Designing a minibinder against a Helotiales ABM domain-containing protein

The binder covers a surface where a helical stretch of the target lies beside strands and a loop, offering both nonpolar side chains and exposed backbone. The target is an ABM domain-containing protein from Helotiales, and the binder is a helical miniprotein of 63 residues.

Target sequence: MRLRRFALWWCIHLIAIIFPKEGKADRVAELLDEISTHIKATEPGTLKYEIKKEVNKKTGAVEIIMFESYKDRTAIAAHGSSEEFKAFGKKLKDEDLIAKPMELKFLKHVGGFSSRL

Starting binder: QEEEREREVERLLRALQRRADEAPEDGPPSSADEIGRLFRGDPALLREFIRANPEFFASLLAQ

This is the structural model for those sequences.
Amino acid sequence: MRLRRFALWWCIHLIAIIFPKEGKADRVAELLDEISTHIKATEPGTLKYEIKKEVNKKTGAVEIIMFESYKDRTAIAAHGSSEEFKAFGKKLKDEDLIAKPMELKFLKHVGGFSSRL
Amino acid sequence: QEEEREREVERLLRALQRRADEAPEDGPPSSADEIGRLFRGDPALLREFIRANPEFFASLLAQ
């Protein structure tokens, strides 16, 4: 019997850069943190979902950078089609929180290590 | 209205599939290219993903 695979080298890694309107970054981060709780509980294929903001920006709108990892394409589709993610998208629109569409960058693992925490 | 929505979903699906097939090998890939390639083996799953997020995919293809 073969041991179950634990190789994360075939996982799908991406960043999403979100552009909240000036003064709205904390509200966007709050909404993302709320859905992150549901993702952790209900989306086992979403392996990483970290929410980070720019620091020390004195003028202009603060950008939010998401660091996401998914087991496979099924996990990405499940996340993107979830009721919680759709509700998040609706709130972004209804509250007029976003200055421009997010940028998405798919990444390949090339080396290094992630964390010793 | 449902028919118009479904025509847009199919248009977006075909556009992503075309991107995956026509992306230059020696140029930098876009996110649309990568999504098209990622879902090449399961167009039904991609169709459902697009159906749930039509504005996102329209924006992605416009980049």
């Amino acid at each position: 019997m073969r041991l179950r695979r634990f190789a994360l080298w075939w996982c799908i890694h991406l960043i999403a850069i979100i552009f909240p309107k000036e003064g709205k970054a904390d509200r966007v981060a709050e909404l993302l943190d709320e859905i992150s709780t549901h993702i952790k509980a209900t989306e086992p294929g979403t392996l990483k979902y970290e929410i980070k903001k720019e620091v020390n920006k004195k003028t202009g709108a603060v950008e939010i950078i998401m660091f996401e990892s998914y087991k496979d394409r099924t996990a990405i589709a499940a996340h993107g089609s979830s009721e919680e993610f759709k509700a998040f998208g609706k709130k972004l629109k209804d509250e007029d929180l976003i200055a421009k569409p997010m940028e998405l960058k798919f990444l390949k693992h090339v080396g290094g290590f992630s964390s010793r925490l | 209205q449902e028919e118009e929505r479904e025509r847009e979903v199919e248009r977006l699906l075909r556009a992503l599939q075309r991107r995956a097939d026509e992306a230059p090998e020696d140029g930098p890939p876009s996110s649309a290219d990568e999504i098209g390639r990622l879902f090449r083996g399961d167009p039904a799953l991609l169709r459902e993903f697009i159906r749930a997020n039509p504005e996102f995919f329209a924006s992605l293809l416009a980049q």

All structures and binding effects here come from computation, not from laboratory measurement. Each round makes substitutions in the parent sequence, meaning the best binder so far, and is judged against it.

Does methionine in place of Phe49, in the binder's third helix, help or hurt? It is predicted to help, and it enters the parent sequence. Like the ring before it, methionine rests against the target's Ile76, Ala77 and Gly80. Elsewhere, binder Phe39 reaches target Ile76 and binder Asn53 reaches target Phe85, while some contacts with target Arg73 and Phe106 lapse. A slimmer, flexible side chain may let the helices settle together.

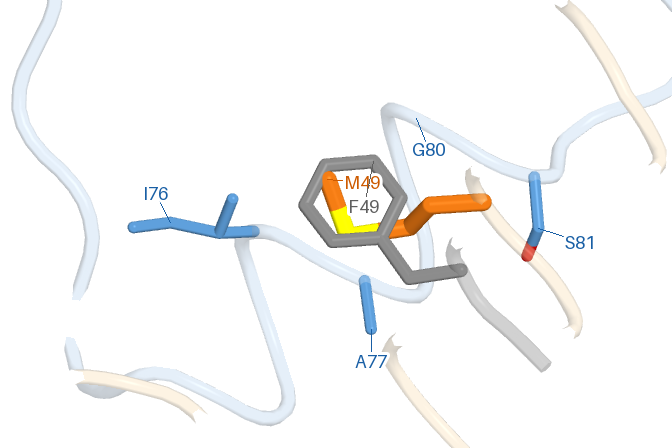
Methionine (orange) in place of Phe49 (gray), with target Ile76, Ala77, Gly80 and Ser81 in blue. Dashes in these pictures mark polar contacts in a single prediction; the text counts only contacts that most of the models share.

Assume the second helix takes asparagine in place of Glu34 and threonine in place of Ile35. Is binding predicted to drop? Yes, it is, so the parent stands. Asn34 adds a hydrogen bond to the backbone of target Leu104, but Thr35 only grazes target Phe106, which isoleucine lies against. Lost nonpolar contact is a plausible cause, though the substitutions are not tested separately.

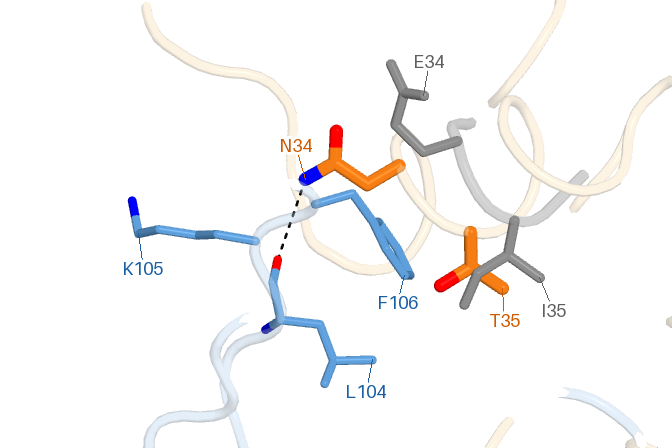
Asparagine and threonine in place of Glu34 and Ile35, with target Leu104, Lys105 and Phe106.

Could you say whether the binder attaches better with threonine in place of Pro29 and lysine in place of Glu48? Yes, it is predicted to attach better, and both are kept. Loop position 29 has no lasting target contact either way. In the third helix, Lys48 leans on target Ser81, which glutamate hardly reaches. That may contribute, even as binder Ser31 loses its hydrogen bond to target Leu104.

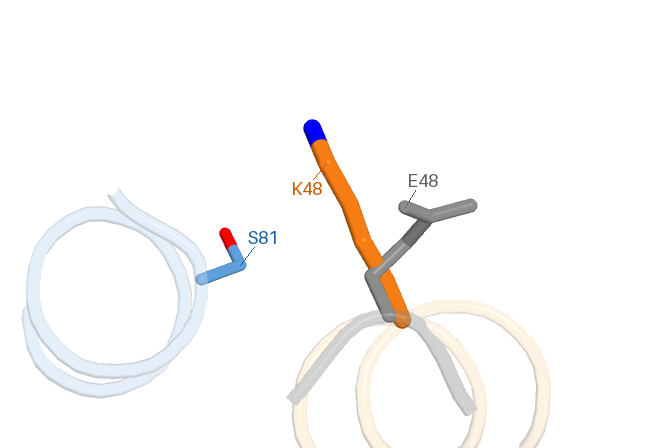
Lysine in place of Glu48, with target Ser81.

Does glutamine in place of Glu34 help or hurt? Neither, by prediction, and Glu34 stays. Glutamine keeps the contact with target Phe106 and hydrogen-bonds to the backbone there and at Leu104. However, binder Phe39 leaves target Ala77 and binder Phe56 leaves target Leu104, so gains and losses may cancel.

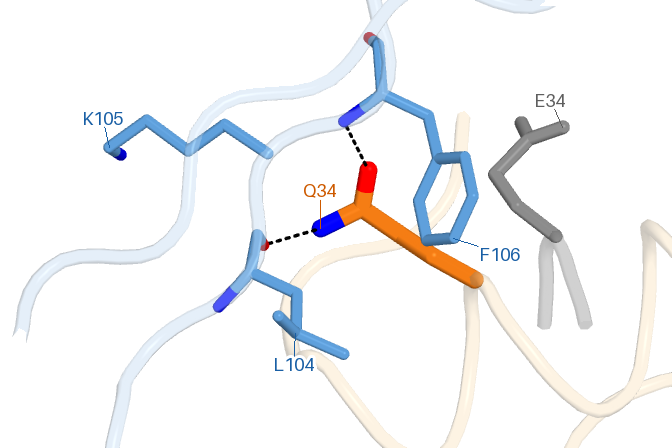
Glutamine in place of Glu34, with target Leu104, Lys105 and Phe106.

Suppose the binder's loops take aspartate in place of Gly41 and leucine in place of Asn53. Is binding expected to drop? Yes, it is, and both are discarded. Asp41 forms a salt bridge with target Arg73 and Leu53 settles against target Phe85, where the old residues make only glancing contact. These gains do not explain the result; perhaps the loops need backbone shapes that glycine and asparagine adopt more easily.

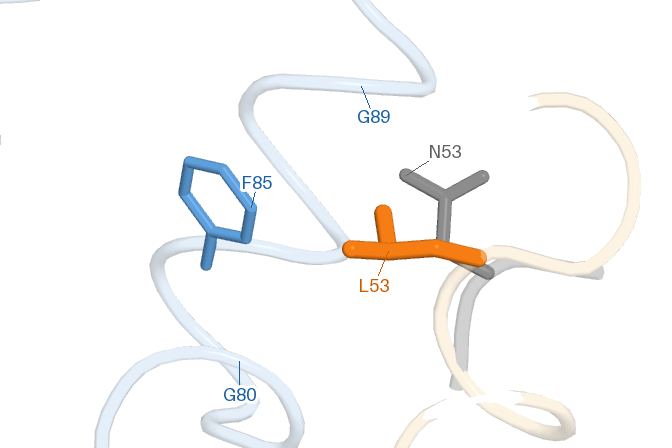
Leucine in place of Asn53, with target Gly80, Phe85 and Gly89.

Would you say the binder attaches better with glutamine in place of Phe39? No, it is predicted to attach far less well, so Phe39 remains. From the second helix, the ring lies across the target's Arg73, Ile76 and Ala77. Glutamine offers only a hydrogen bond to the Arg73 backbone, and binder Met49 also slips off target Gly80. A polar amide seems a poor replacement for a broad nonpolar face.

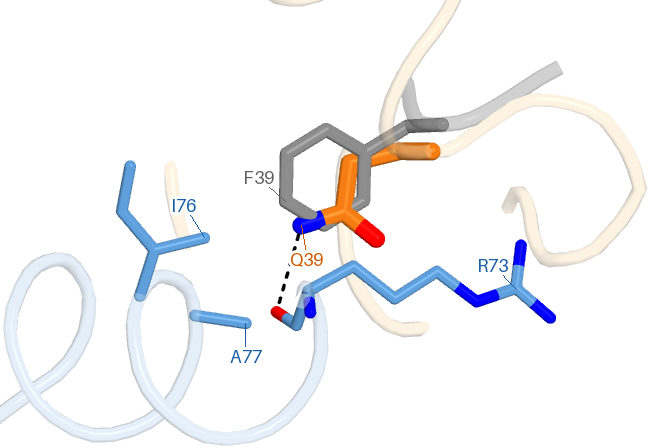
Glutamine in place of Phe39, with target Arg73, Ile76 and Ala77.

Do serine in place of Gln1 and glutamate in place of Asp42 help or hurt? They help predicted binding, and both join the parent. Position 1 has no steady hold on the target. In the loop after the second helix, Asp42 merely brushes target Arg73, whereas glutamate, a carbon longer, lies along it and forms a salt bridge. The backbones of binder Leu38 and Arg40 also gain hydrogen bonds to that arginine. The extra reach is the likelier explanation, though it is not isolated.

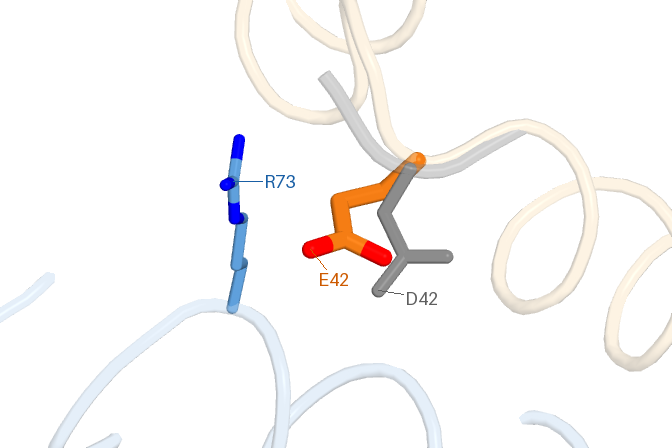
Glutamate in place of Asp42, with target Arg73.

Assume glutamate in place of Ala44 and isoleucine in place of Leu60. Is binding predicted to drop? No, it is predicted to stay level, and neither is kept. Position 44, in the third helix, stays out of the interface, while in the fourth helix either isomer touches target Leu104.

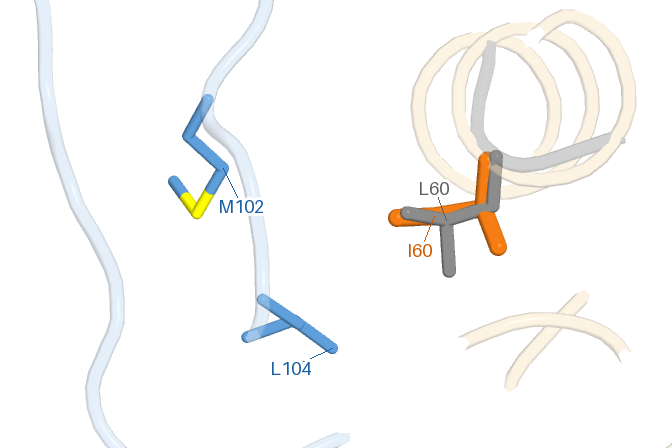
Isoleucine in place of Leu60, with target Met102 and Leu104.

Can you tell whether the binder attaches better with alanine in place of Thr29? No better: modelled binding is about as before, and Thr29 stays. Neither residue engages the target steadily from this loop.

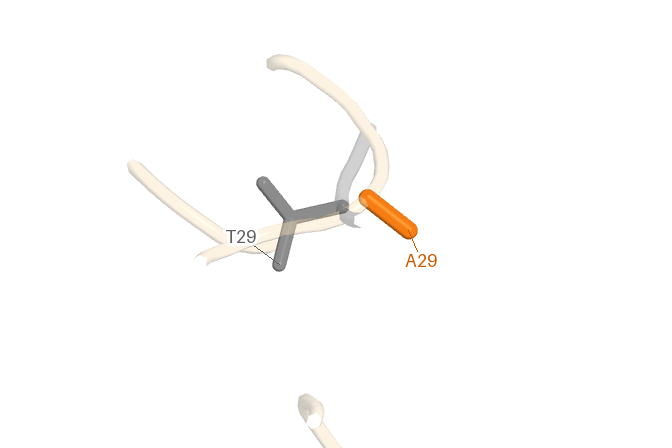
Alanine in place of Thr29, with no target residue near enough to draw.

Do phenylalanine in place of Leu13 and glutamine in place of Glu34 help or hurt? Neither, as computed, so the parent is unchanged. Position 13, in the first helix, remains outside the interface. Gln34 again bonds to the backbone of target Leu104 and Phe106, but other contacts are traded, with binder Leu38 moving from target Ile12 to Phe106.

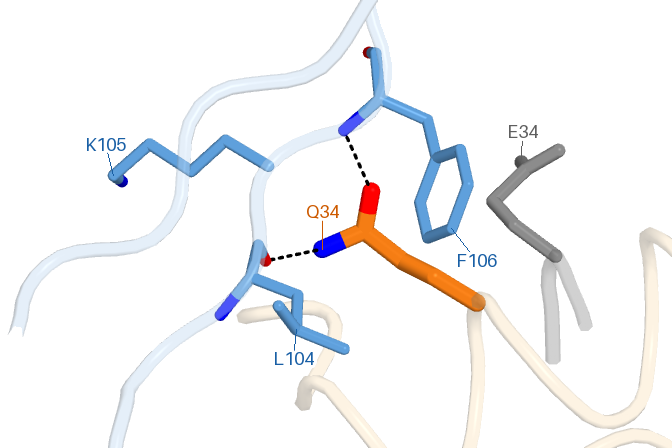
Glutamine in place of Glu34, beside target Leu104, Lys105 and Phe106.

Imagine glutamate in place of Lys48 and tryptophan in place of Met49. Is binding predicted to drop? Yes, it is, and the pair is set aside. Glu48 loses most of the contact with target Ser81. Trp49 retains target Ile76 and Gly80 but not Ala77, and binder Asn53 parts from target Phe85. Excess bulk would fit methionine's earlier advantage over phenylalanine, but losing the lysine may also matter.

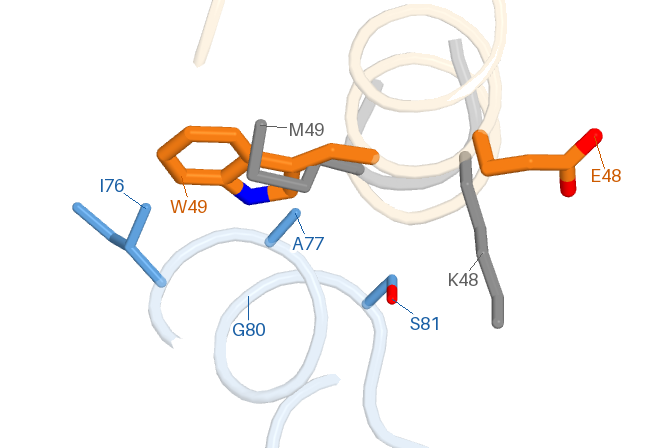
Tryptophan and glutamate in place of Met49 and Lys48, with target Ile76, Ala77, Gly80 and Ser81.

Could you say whether alanine in place of Asp33 and isoleucine in place of Leu60 make the binder attach better? No, predicted attachment is much as before, and the parent stands. Position 33, in the second helix, has no regular target partner, and Ile60 preserves the contact with target Leu104. Binder Gln63 reaches target Glu103 without evident benefit.

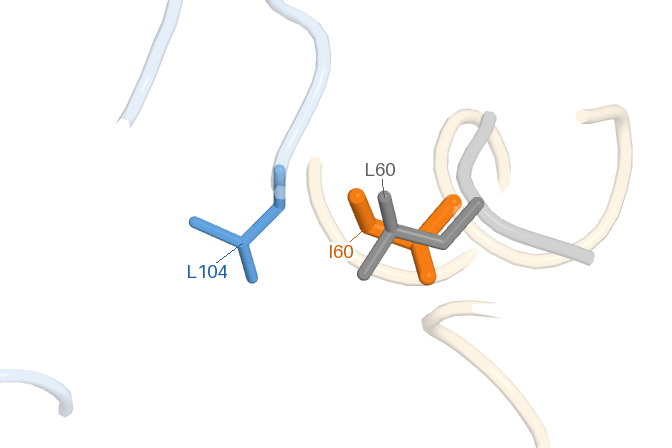
Isoleucine in place of Leu60, with target Leu104.

Does tyrosine in place of Glu34 help or hurt? Neither, the prediction says, and glutamate is retained. Both side chains rest on target Phe106, and the aromatic ring finds no new partner.

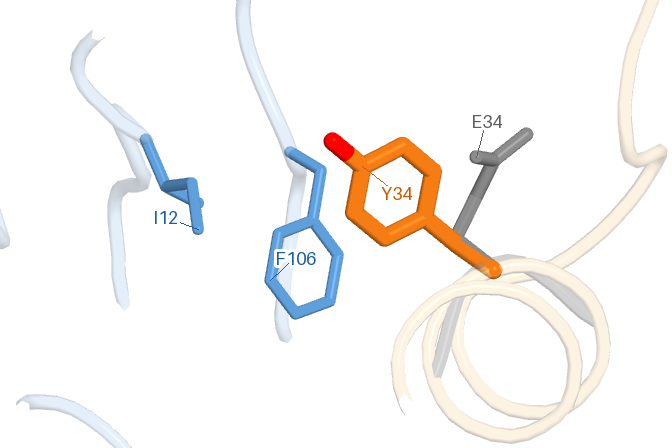
Tyrosine in place of Glu34, with target Ile12 and Phe106.

Assume alanine in place of both Arg7 and Asp33. Is binding expected to drop? No, it is expected to hold level, and the parent carries on. These positions in the first and second helices lack steady target contact before and after, so their charges appear dispensable.

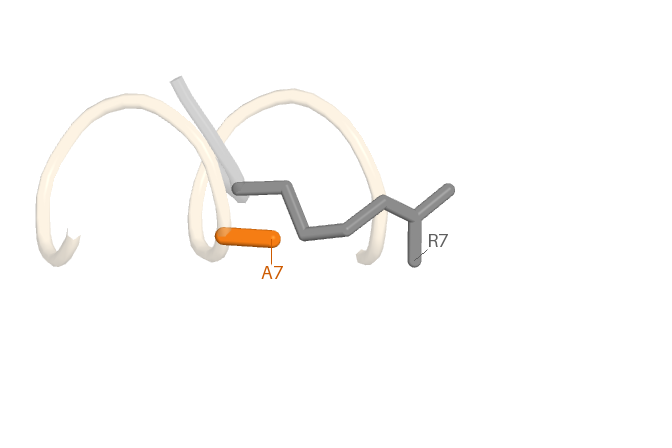
Alanine in place of Arg7, with no target residue close enough to show.

Would you say the binder attaches better with leucine in place of Phe39 and isoleucine in place of Leu45? No, it is predicted to attach far less well, and both are dropped. In the third helix, Ile45 still meets target Ala77. Leu39, however, keeps only target Arg73, giving up Ile76 and Ala77. Together with the glutamine result, this suggests position 39 needs the ring's size as well as its nonpolar character, although Ile45 may share the blame.

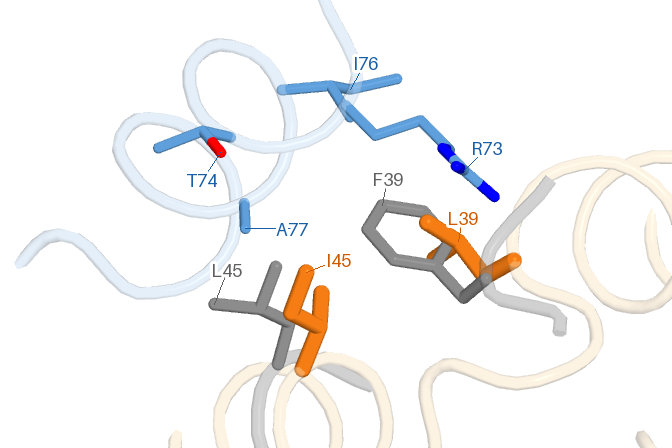
Leucine and isoleucine in place of Phe39 and Leu45, with target Arg73, Thr74, Ile76 and Ala77.

Does glutamine in place of Glu34, alone on the present parent, help or hurt? Once more the prediction is neither, and it is not adopted. The hydrogen bonds to the backbone of target Leu104 and Phe106 return, while binder Phe39 again loses target Ala77, which may offset them.

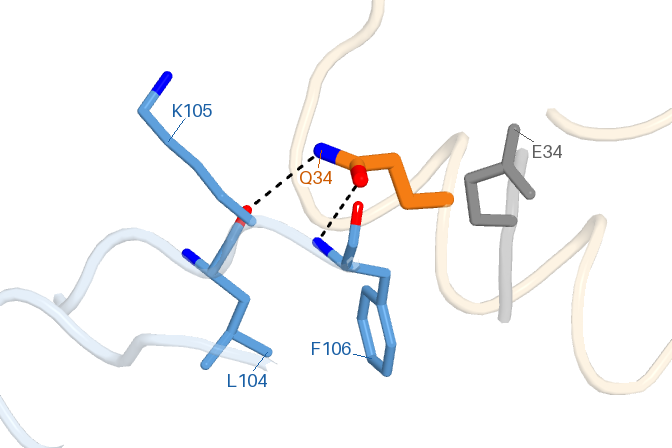
Glutamine in place of Glu34, near target Leu104, Lys105 and Phe106.

The best design overall carries Ser1, Thr29, Glu42, Lys48 and Met49. It is predicted to bind far better than the start, and its interface is modelled with confidence.

Final binder: SEEEREREVERLLRALQRRADEAPEDGPTSSADEIGRLFRGEPALLRKMIRANPEFFASLLAQ

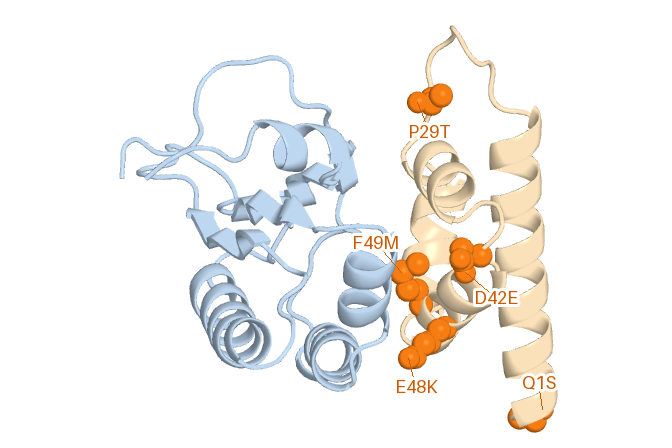
The final complex, with the target pale blue, the binder pale orange and side chains that differ from the start as orange spheres.

What, then, does this target want? Over its helical patch of Arg73, Ile76, Ala77 and Gly80, the predictions favor phenylalanine at binder position 39 and flexible methionine at 49. They also favor glutamate at 42, long enough to pair with target Arg73, and lysine at 48 against target Ser81, though each arrives with a companion substitution. Along the target's strand, nonpolar binder residues Ile35, Phe56 and Leu60 cover Leu104 and Phe106, with isoleucine serving equally at 60.

The predictions argue against a smaller or polar residue at binder position 39 and a bulky ring at 49. Less certainly, they disfavor threonine at 35 and replacing Gly41 and Asn53 together. Extra hydrogen bonds from position 34 bring no predicted gain, nor do substitutions confined to positions outside the interface.